# Tuning an antibody against a putative methyltransferase

Our target was a putative S-adenosylmethionine-dependent methyltransferase from Lactobacillales.

Target sequence: MANLDLQFADKRKYDHVLDIGVGNGATTKYISTHFFCNSIIGIDISEKAIEQAKTKNLENNIRFEKRDIKETQYPSESFELICAFQNHFHWEDLHQSFLEIKRIMSKDGILL

Starting antibody Fv, with heavy (HC) and light (LC) chains each numbered sequentially: VH: QVQLVESGPGRVKPSQTLSLTCTVSGDSISESGRNWNWIRQPAGKELEWIGRINSLGVTLYNPSLKSRVTISVDRSKNEFSLTLNSVTAADTAVYFCGRDLKYNTFAYWGQGTLVTVSS VL: AIQMTQSPSTLSASVGDRVTITCRASQDVDKYVAWYQQKPGKAPKLLIYDADKLQSGVPTRFSGSGSGTEFTLTISSLQPDDFASYYCQQYLSGTTFGRGTKVEIK

A model of the two together, with the target as the first chain:
């Protein structure tokens, strides 16, 4: 978990937050303790990871969904904060993934 | 320009369900980055936020009301709705719908509708 | 839940007066405070957000200040249109309103 990455965010509050590559949900929970988030959605392509994250995290403002970051199907400009702390991020789809991240990030949004 | 108009019955009997609809014009309920809210105000008292829903269908409710509240959207009609179950006299209030600008700051409000809970 | 303690509850003033209304948060809310004006039978109107930012279309005689736990709304020269109730709101964690300040004609 990369505690130093959170230290570079200067805002304490975010309305809608996306956490990419959540694994078992630990990083999503960690984000919720460092910021005041109205909602956090954690996504992963692994159904098993999503089910495990759901069982470990019962907080009212945290949701987990199976989605592919290359094509999330979220509306444009949905998230003020997008986090990608998962160390299993693969480079071969990087361009498409960044285009989708740019599309769904709000105009003043931050990628960590 | 954004307009919000509340509609629904003005009187509800105790233990029944309060249902209200907010009709939105000049904006799309499907637009991202917007939250659609219900706020109420009993006579002579402070405002109380009830809950919200966004274009993703993500809801957030006031914990004090969560067990009785449902907020939903009807995208085809550009409307969102409030359902409050098992009402009592304490639920008598003016009910407003609103769109937040950012961080639950309510820049756009309907004119409000009074709902009286009485036998 | 974060509580907002607003004072005074009622304020009597004359046109031209400088009016100051305060809110105290039960815990640090950074700058996440807004101020609303409400007249009887009407919806609230957003005046100030992020503690000190003036909402579009709001007269410049309105200003806000503060951070952390103490916040102030100031009307530099009260006008007849300003006799109303005023509410603060925190929106750092959930959202909570103060009980309001009624500004009445003296």
């Amino acid at each position: 978990m990369a505690n130093l990455d959170l230290q570079f965010a200067d805002k304490r509050k975010y309305d809608h937050v996306l956490d990419i590559g959540v694994g078992n949900g630990a990083t999503t929970k960690y984000i919720s303790t460092h910021f005041f988030c109205n909602s956090i959605i954690g996504i992963d392509i692994s159904e098993k990871a999503i089910e495990q994250a759901k069982t470990k995290n019962l907080e009212n403002n945290i949701r987990f969904e199976k989605r592919d970051i290359k094509e999330t199907q979220y509306p444009s400009e949905s998230f003020e904060l997008i986090c990608a702390f998962q160390n299993h991020f693969h480079w071969e789809d990087l361009h498409q993934s960044f285009l989708e991240i740019k599309r769904i990030m709000s105009k003043d949004g931050i990628l960590l | 320009q954004v307009q919000l108009v509340e509609s629904g019955p003005g009187r509800v009997k105790p233990s029944q369900t309060l249902s209200l609809t907010c009709t939105v014009s000049g904006d799309s309920i499907s637009e991202s980055g917007r939250n659609w809210n219900w706020i109420r105000q009993p006579a002579g008292k402070e405002l109380e936020w009830i809950g919200r829903i966004n274009s993703l269908g993500v809801t957030l409710y006031n914990p004090s009301l969560k067990s009785r509240v449902t907020i939903s959207v009807d995208r085809s009609k550009n409307e969102f709705s409030l359902t409050l179950n098992s009402v009592t006299a304490a639920d008598t209030a003016v009910y407003f719908c609103g769109r937040d600008l950012k961080y639950n700051t309510f820049a756009y409000w309907g004119q409000g509708t009074l709902v009286t809970v009485s036998s | 839940a974060i509580q907002m303690t607003q004072s005074p509850s009622t304020l009597s003033a004359s046109v031209g007066d400088r009016v100051t209304i305060t809110c105290r948060a039960s815990q640090d809310v950074d700058k996440y405070v807004a101020w609303y004006q409400q007249k009887p039978g009407k919806a609230p109107k957003l005046l100030i957000y992020d503690a000190d930012k003036l909402q579009s279309g709001v007269p410049t005689r309105f200003s806000g200040s503060g951070s952390g736990t103490e916040f102030t709304l100031t009307i530099s020269s009260l006008q007849p249109d300003d006799f109303a109730s005023y509410y603060c709101q925190q929106y750092l964690s959930g959202t909570t309103f103060g009980r309001g300040t009624k500004v009445e004609i003296k």

Every structure and binding outcome here came from computer prediction, and none was measured in the lab.

## 1. HC N35Q, R52Y and L60N

We began with HC N35Q in CDR-H1 plus R52Y and L60N in CDR-H2, and computed binding went up. Position 35 moved its hydrogen bonding from target Asp15 and His16 to Asn38. Position 52 traded a salt bridge with target Asp15 for a hydrogen bond to the Asn38 backbone. HC Asn60 reached the target's own Asn60 and Asn61, a polar pairing that plausibly suited it better than leucine. No single mutation could take the credit, but together they became the baseline, our best design so far.

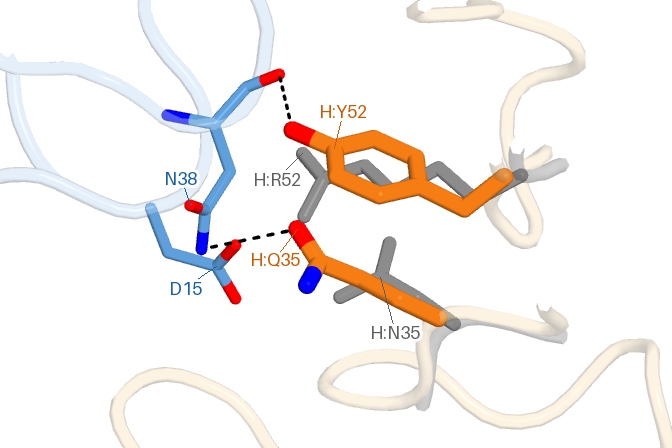
HC N35Q and R52Y near target Asp15 and Asn38, with the old binder laid onto the new pose (old side chains gray, new ones orange, target residues blue). Throughout, dashed lines are the polar contacts of just the one model drawn; the discussion ignores those that don't recur across predictions.

## 2. HC L56I and K102S, LC Y32L

With HC L56I, HC K102S and LC Y32L, predicted affinity was far lower. The mutant could not be placed reliably, so consider what it gave up. HC Leu56 had rested against target His16, Ile41 and Phe79, HC Lys102 had formed a salt bridge with Glu80, and LC Tyr32 had lain against Lys13. Any of these might have mattered, and we kept the baseline.

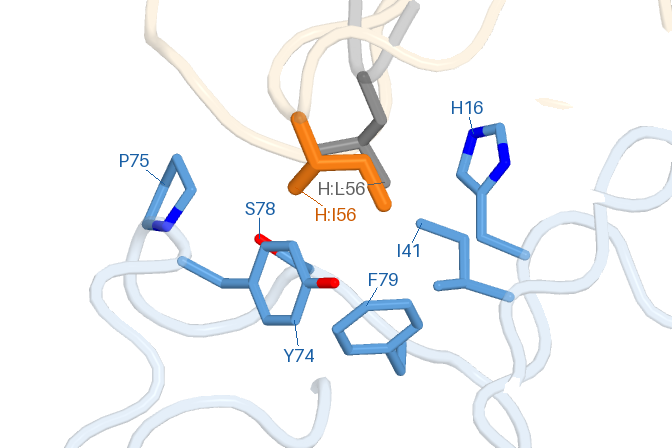
HC L56I beside target His16, Ile41 and Phe79.

## 3. HC Q35Y, Y52R and N60L

The combination of HC Q35Y, Y52R and N60L was expected to hurt badly. Again, no trustworthy complex emerged. The mutant restored the starting residues at 52 and 60 and put tyrosine at 35, replacing side chains that had hydrogen-bonded to target Asn38 and Asn60. We could not separate the effects, and the baseline stood.

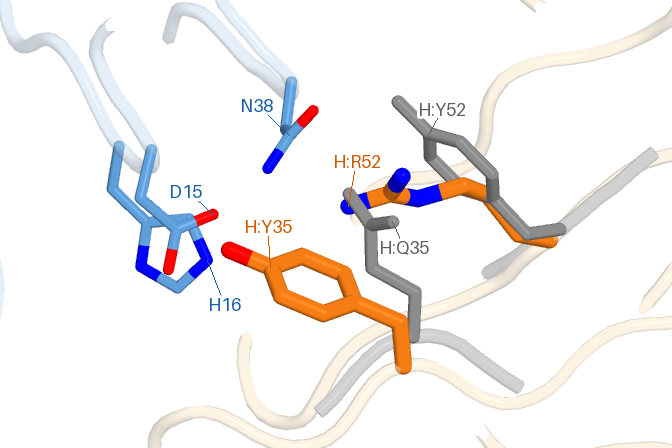
HC Q35Y and Y52R near target Asp15, His16 and Asn38, with the mutant laid onto the earlier design's pose.

## 4. HC G33K

For HC G33K, in CDR-H1, the predicted effect was positive. Glycine had only grazed target Asp15 and His16, whereas lysine reached Glu77 and formed a salt bridge. HC Lys102 lost some contact with target Asp15 and Glu80, but the new charge pair apparently outweighed that. Lys33 joined the baseline.

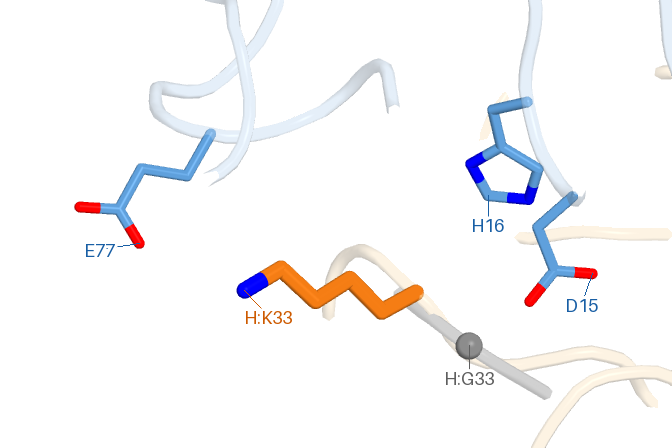
HC G33K with target Asp15, His16 and Glu77.

## 5. HC L56E

Next came HC L56E, and computed binding dropped sharply. Leucine had sat against target Ile41 and Phe79, with its backbone hydrogen-bonded to Arg63, while the glutamate mutant found no convincing position on the target. Burying a carboxylate against greasy side chains means stripping away its water for little return, which was the likely problem. We kept leucine.

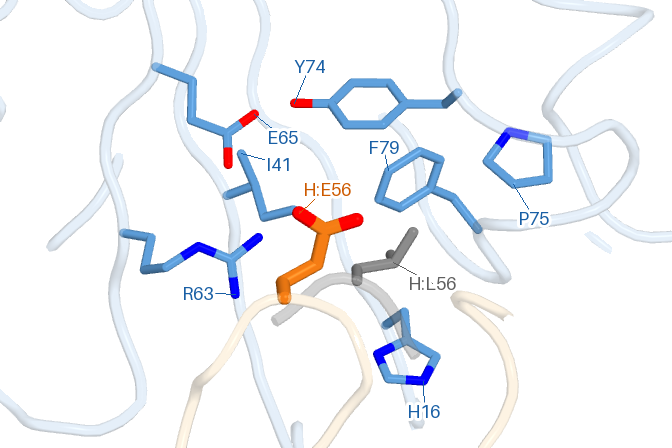
HC L56E among target His16, Ile41, Arg63 and Phe79.

## 6. HC T59S

HC T59S left predicted affinity about where it was. Both threonine and serine merely brushed target Asn60 and Asn61, so the missing methyl group seemed to have had little to do. Threonine stayed.

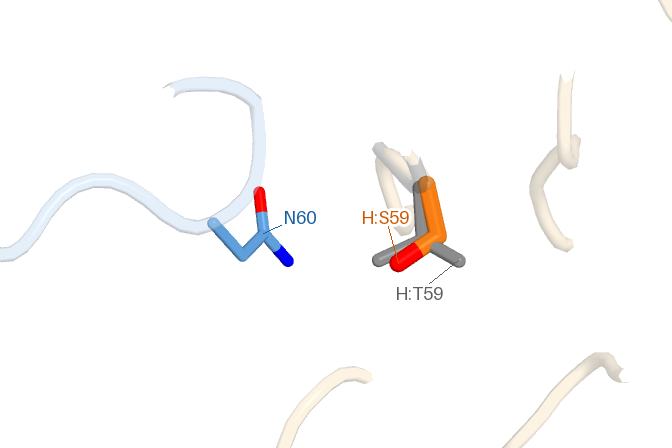
HC T59S near target Asn60.

## 7. LC D28E

In CDR-L1, the predicted effect of LC D28E was neutral. Aspartate had held target Arg12 through a salt bridge and a backbone hydrogen bond, yet the longer glutamate made no lasting contact. Notice that a salt bridge vanished at no evident cost, perhaps because exposed charges are nearly as comfortable in water. The baseline kept Asp28.

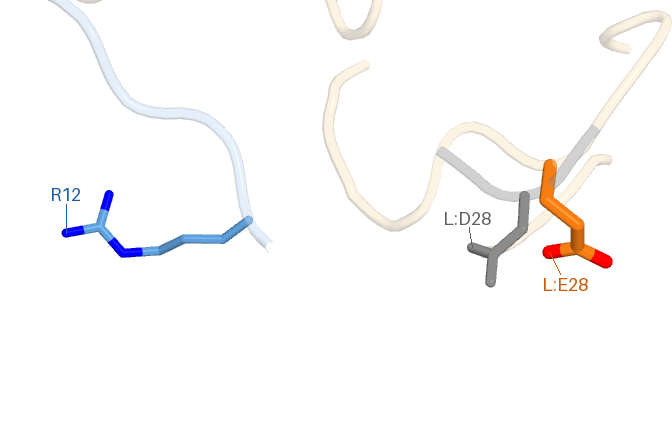
LC D28E near target Arg12.

## 8. HC N60H

When we tried HC N60H, computed binding held steady. Histidine lost the hydrogen bond to target Asn60 but lay against both that residue and Asn61. Covering this loop thus seemed about as useful as hydrogen-bonding to it. We stayed with asparagine.

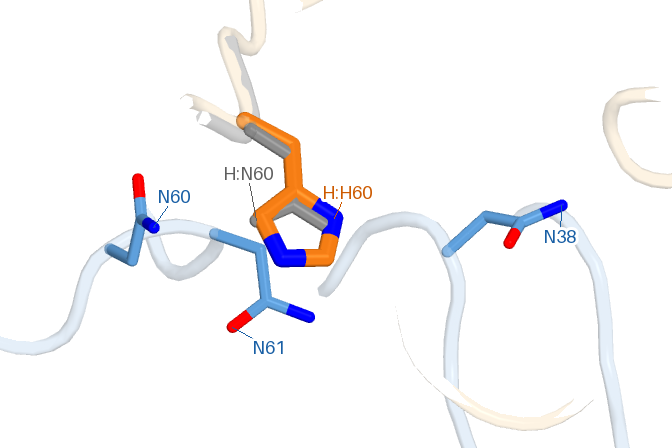
HC N60H with target Asn38, Asn60 and Asn61.

## 9. LC Y32R

LC Y32R made predicted affinity much lower. Tyrosine had leaned on target Lys13, whereas arginine hydrogen-bonded to the Lys11 backbone. HC Tyr103 also lost contact with target Lys11, Lys13 and Asp15. The target ran Lys11, Arg12, Lys13 here, so another positive charge was probably a poor substitute for an aromatic ring. Tyrosine remained.

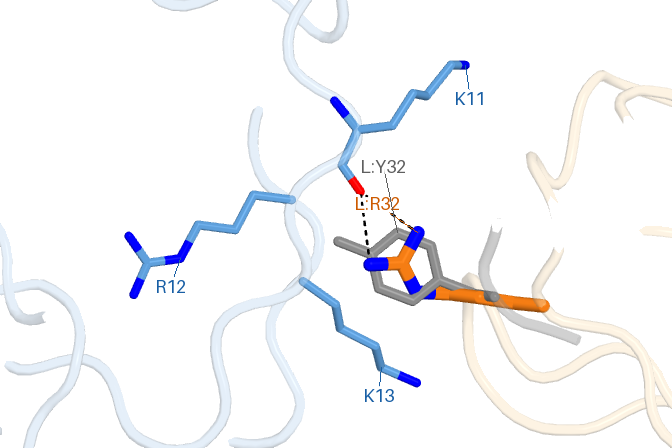
LC Y32R beside target Lys11, Arg12 and Lys13.

## 10. HC N60G

The predicted effect of HC N60G was strongly negative. Glycine gave up the hydrogen bond to target Asn60 and the contact with Asn61. Nearby, HC Tyr61 lost its backbone hydrogen bond to target Asn60, and HC Lys66 lost touch with that residue. Since histidine had been tolerated, the position seemed to need a side chain that reached the loop, more than any particular hydrogen bond. The baseline was unchanged.

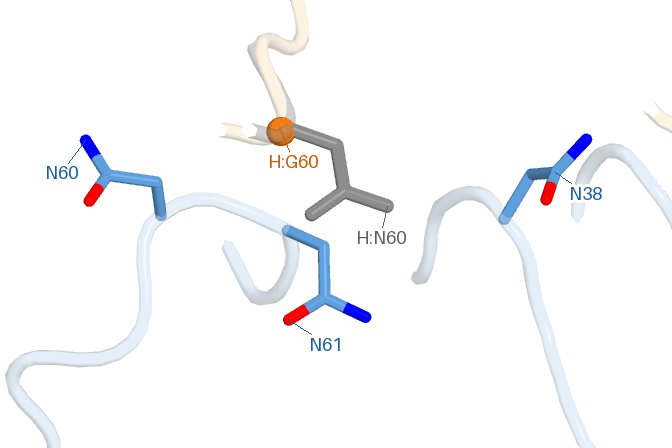
HC N60G with target Asn38, Asn60 and Asn61.

## 11. HC N104G

With HC N104G, in CDR-H3, computed binding went up. Asparagine had hydrogen-bonded to target Asn38, and glycine made no persistent contact. HC Tyr103 gained contact with target Glu80, while CDR-H2 lost hydrogen bonds to His16 and Arg63. These contacts did not really explain the gain, though glycine may have let the loop settle more comfortably. We carried Gly104 forward.

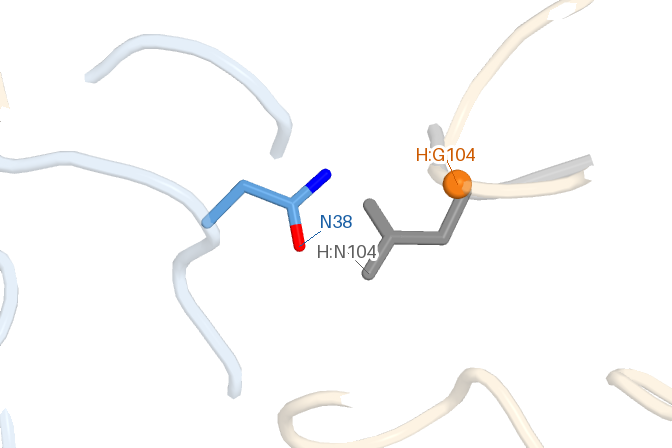
HC N104G near target Asn38.

## 12. HC G57M and V58F, LC D30E

Together, HC G57M, HC V58F and LC D30E were expected to hurt a great deal. Met57 kept the backbone hydrogen bond to target Arg63, and LC Glu30 gained a salt bridge with Arg12. Phe58 picked up target Ile62 but lost Ile41, as did HC Leu56, and the hydrogen bonds from HC Asn54 to Ser39 and from HC Asn60 to target Asn60 disappeared. The added bulk may have unseated CDR-H2, although no mutation was tested alone. We adopted none of them.

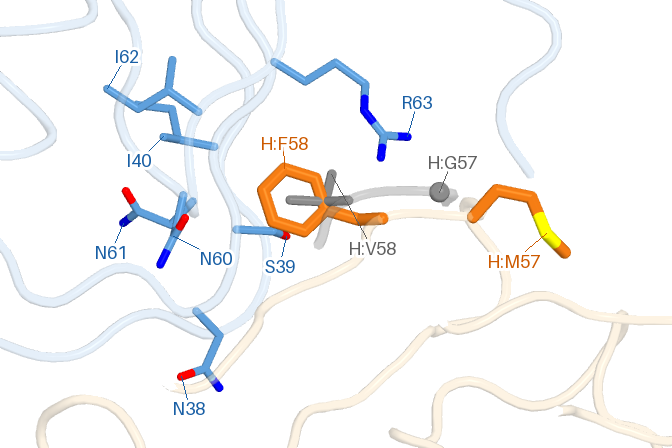
HC V58F and G57M near target Ser39, Asn61, Ile62 and Arg63.

## 13. HC Q35F, Y52R and L56F

For HC Q35F, Y52R and L56F, predicted affinity was higher. Gln35 had by now only skimmed the target, while phenylalanine lay against His16, Asn38 and Ser39. Phe56 kept leucine's contacts with target His16, Ile41 and Phe79, and added Tyr74 and a backbone hydrogen bond to Arg63. Arg52 hydrogen-bonded to target Asn38, despite sitting near the like charge of Lys13. HC Ser32 also engaged target His16, Pro75 and Ser78.

Fuller coverage by the rings was a plausible cause, though not an isolated one. Y52R had also appeared in mutant 3, so its company evidently mattered. All three mutations entered the baseline.

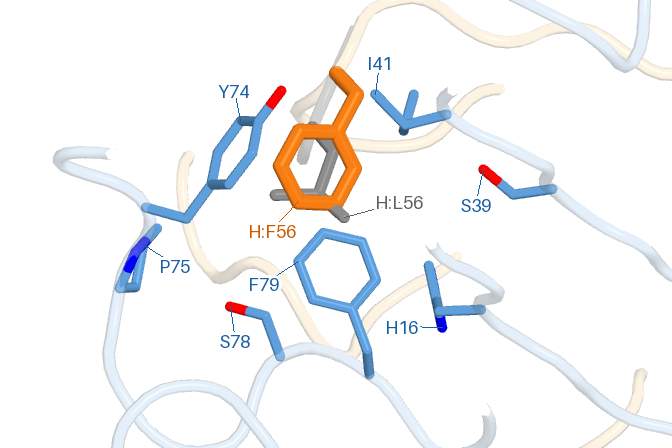
HC L56F among target His16, Ile41, Tyr74 and Phe79.

## 14. HC E31A and S32P, LC V29I

Combining HC E31A, HC S32P and LC V29I had essentially no predicted effect. Position 31 stayed clear of the target, and LC position 29 remained at the fringe of Arg12. Proline lost serine's hydrogen bonds to target His16 and Ser78 but nestled against Pro75 and Ser78, which may have compensated. We left the baseline alone.

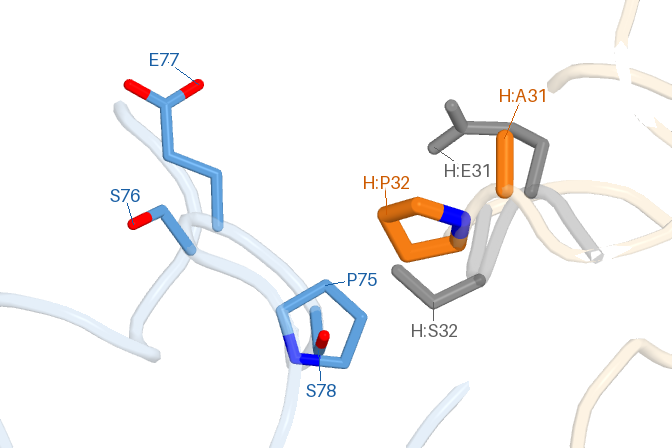
HC S32P and E31A near target Pro75, Ser76, Glu77 and Ser78.

## 15. HC Y103K, LC D28S and Y91R

After HC Y103K, LC D28S and LC Y91R, computed binding was roughly unchanged. Tyr103 had contacted target Lys11, Lys13, Asp15 and Glu80, and lysine held on to none of them. LC Ser28 exchanged the Arg12 salt bridge for a backbone hydrogen bond, while LC Arg91 retained its backbone bond to target Lys13. The contacts did not explain why so large a loss cost so little. The baseline stayed.

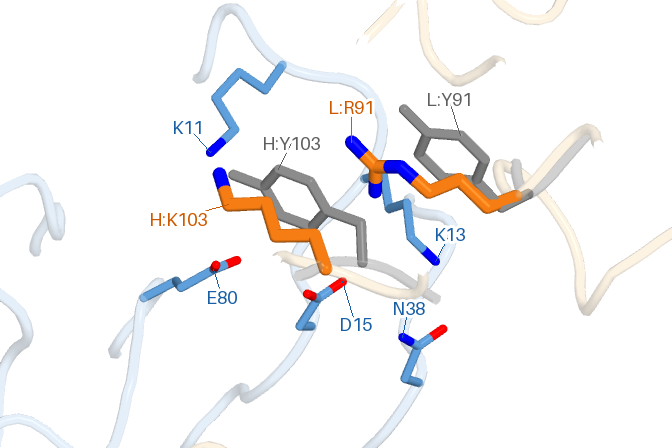
HC Y103K and LC Y91R with target Lys11, Lys13, Asp15 and Glu80.

## 16. LC D30Y

LC D30Y sent computed binding down. Tyrosine touched target Arg12 just as aspartate had, but LC Asp28 lost its salt bridge to that residue. Mutant 7 had shed the same bridge harmlessly, so a likelier reason was the loss of negative charge beside the target's basic loop. We kept aspartate.

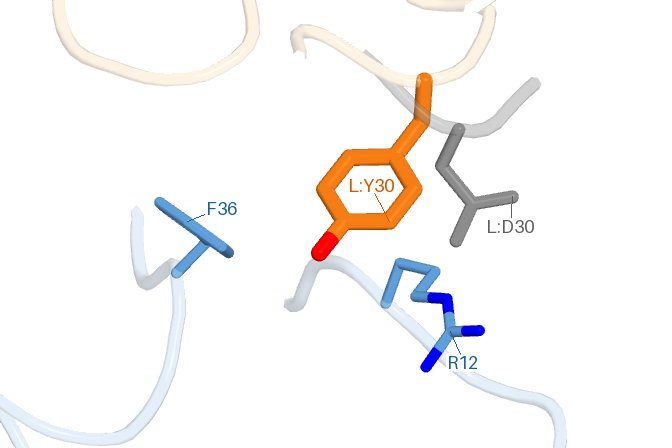
LC D30Y near target Arg12 and Phe36.

## Where we ended up

Mutant 13 was the overall best, with a confidently modelled interface and predicted affinity far higher than at the start. Its net mutations were HC G33K, N35F, L56F, L60N and N104G.

Final sequence: VH: QVQLVESGPGRVKPSQTLSLTCTVSGDSISESKRFWNWIRQPAGKELEWIGRINSFGVTNYNPSLKSRVTISVDRSKNEFSLTLNSVTAADTAVYFCGRDLKYGTFAYWGQGTLVTVSS VL: AIQMTQSPSTLSASVGDRVTITCRASQDVDKYVAWYQQKPGKAPKLLIYDADKLQSGVPTRFSGSGSGTEFTLTISSLQPDDFASYYCQQYLSGTTFGRGTKVEIK

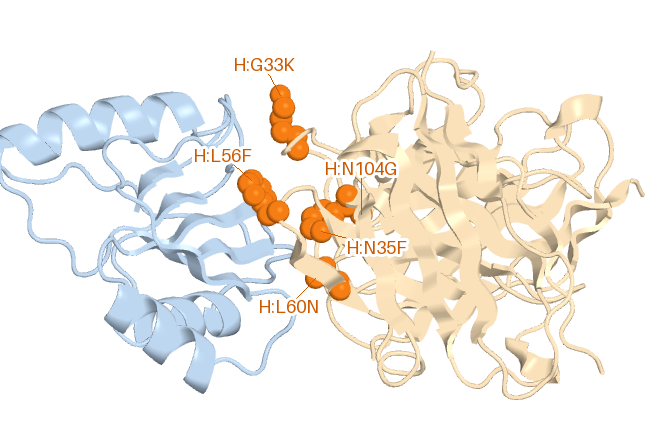
The whole final complex, with the target in pale blue, the binder in pale orange and the side chains that differ from the start as orange spheres.

So what did this target want? The predictions favored a hydrophobic side chain at HC 56, against target His16, Ile41, Tyr74 and Phe79. The best design had phenylalanine both there and at HC 35, with Gly57 and Val58 fitting beside target Arg63. Around that core, the predictions favored lysine at HC 33 for target Glu77, asparagine or histidine at HC 60 near the target's asparagines, and glycine at HC 104. Facing the basic loop from Lys11 to Lys13, they favored tyrosine at LC 32 and aspartate at LC 30.

They argued against negative charge at HC 56, glycine at HC 60, positive charge at LC 32, tyrosine at LC 30 and, less certainly, added bulk at HC 57 and 58. HC 59 and LC 28 tolerated the changes tried, so the predictions favored working first on the hydrophobic patch and on matching the charges around it.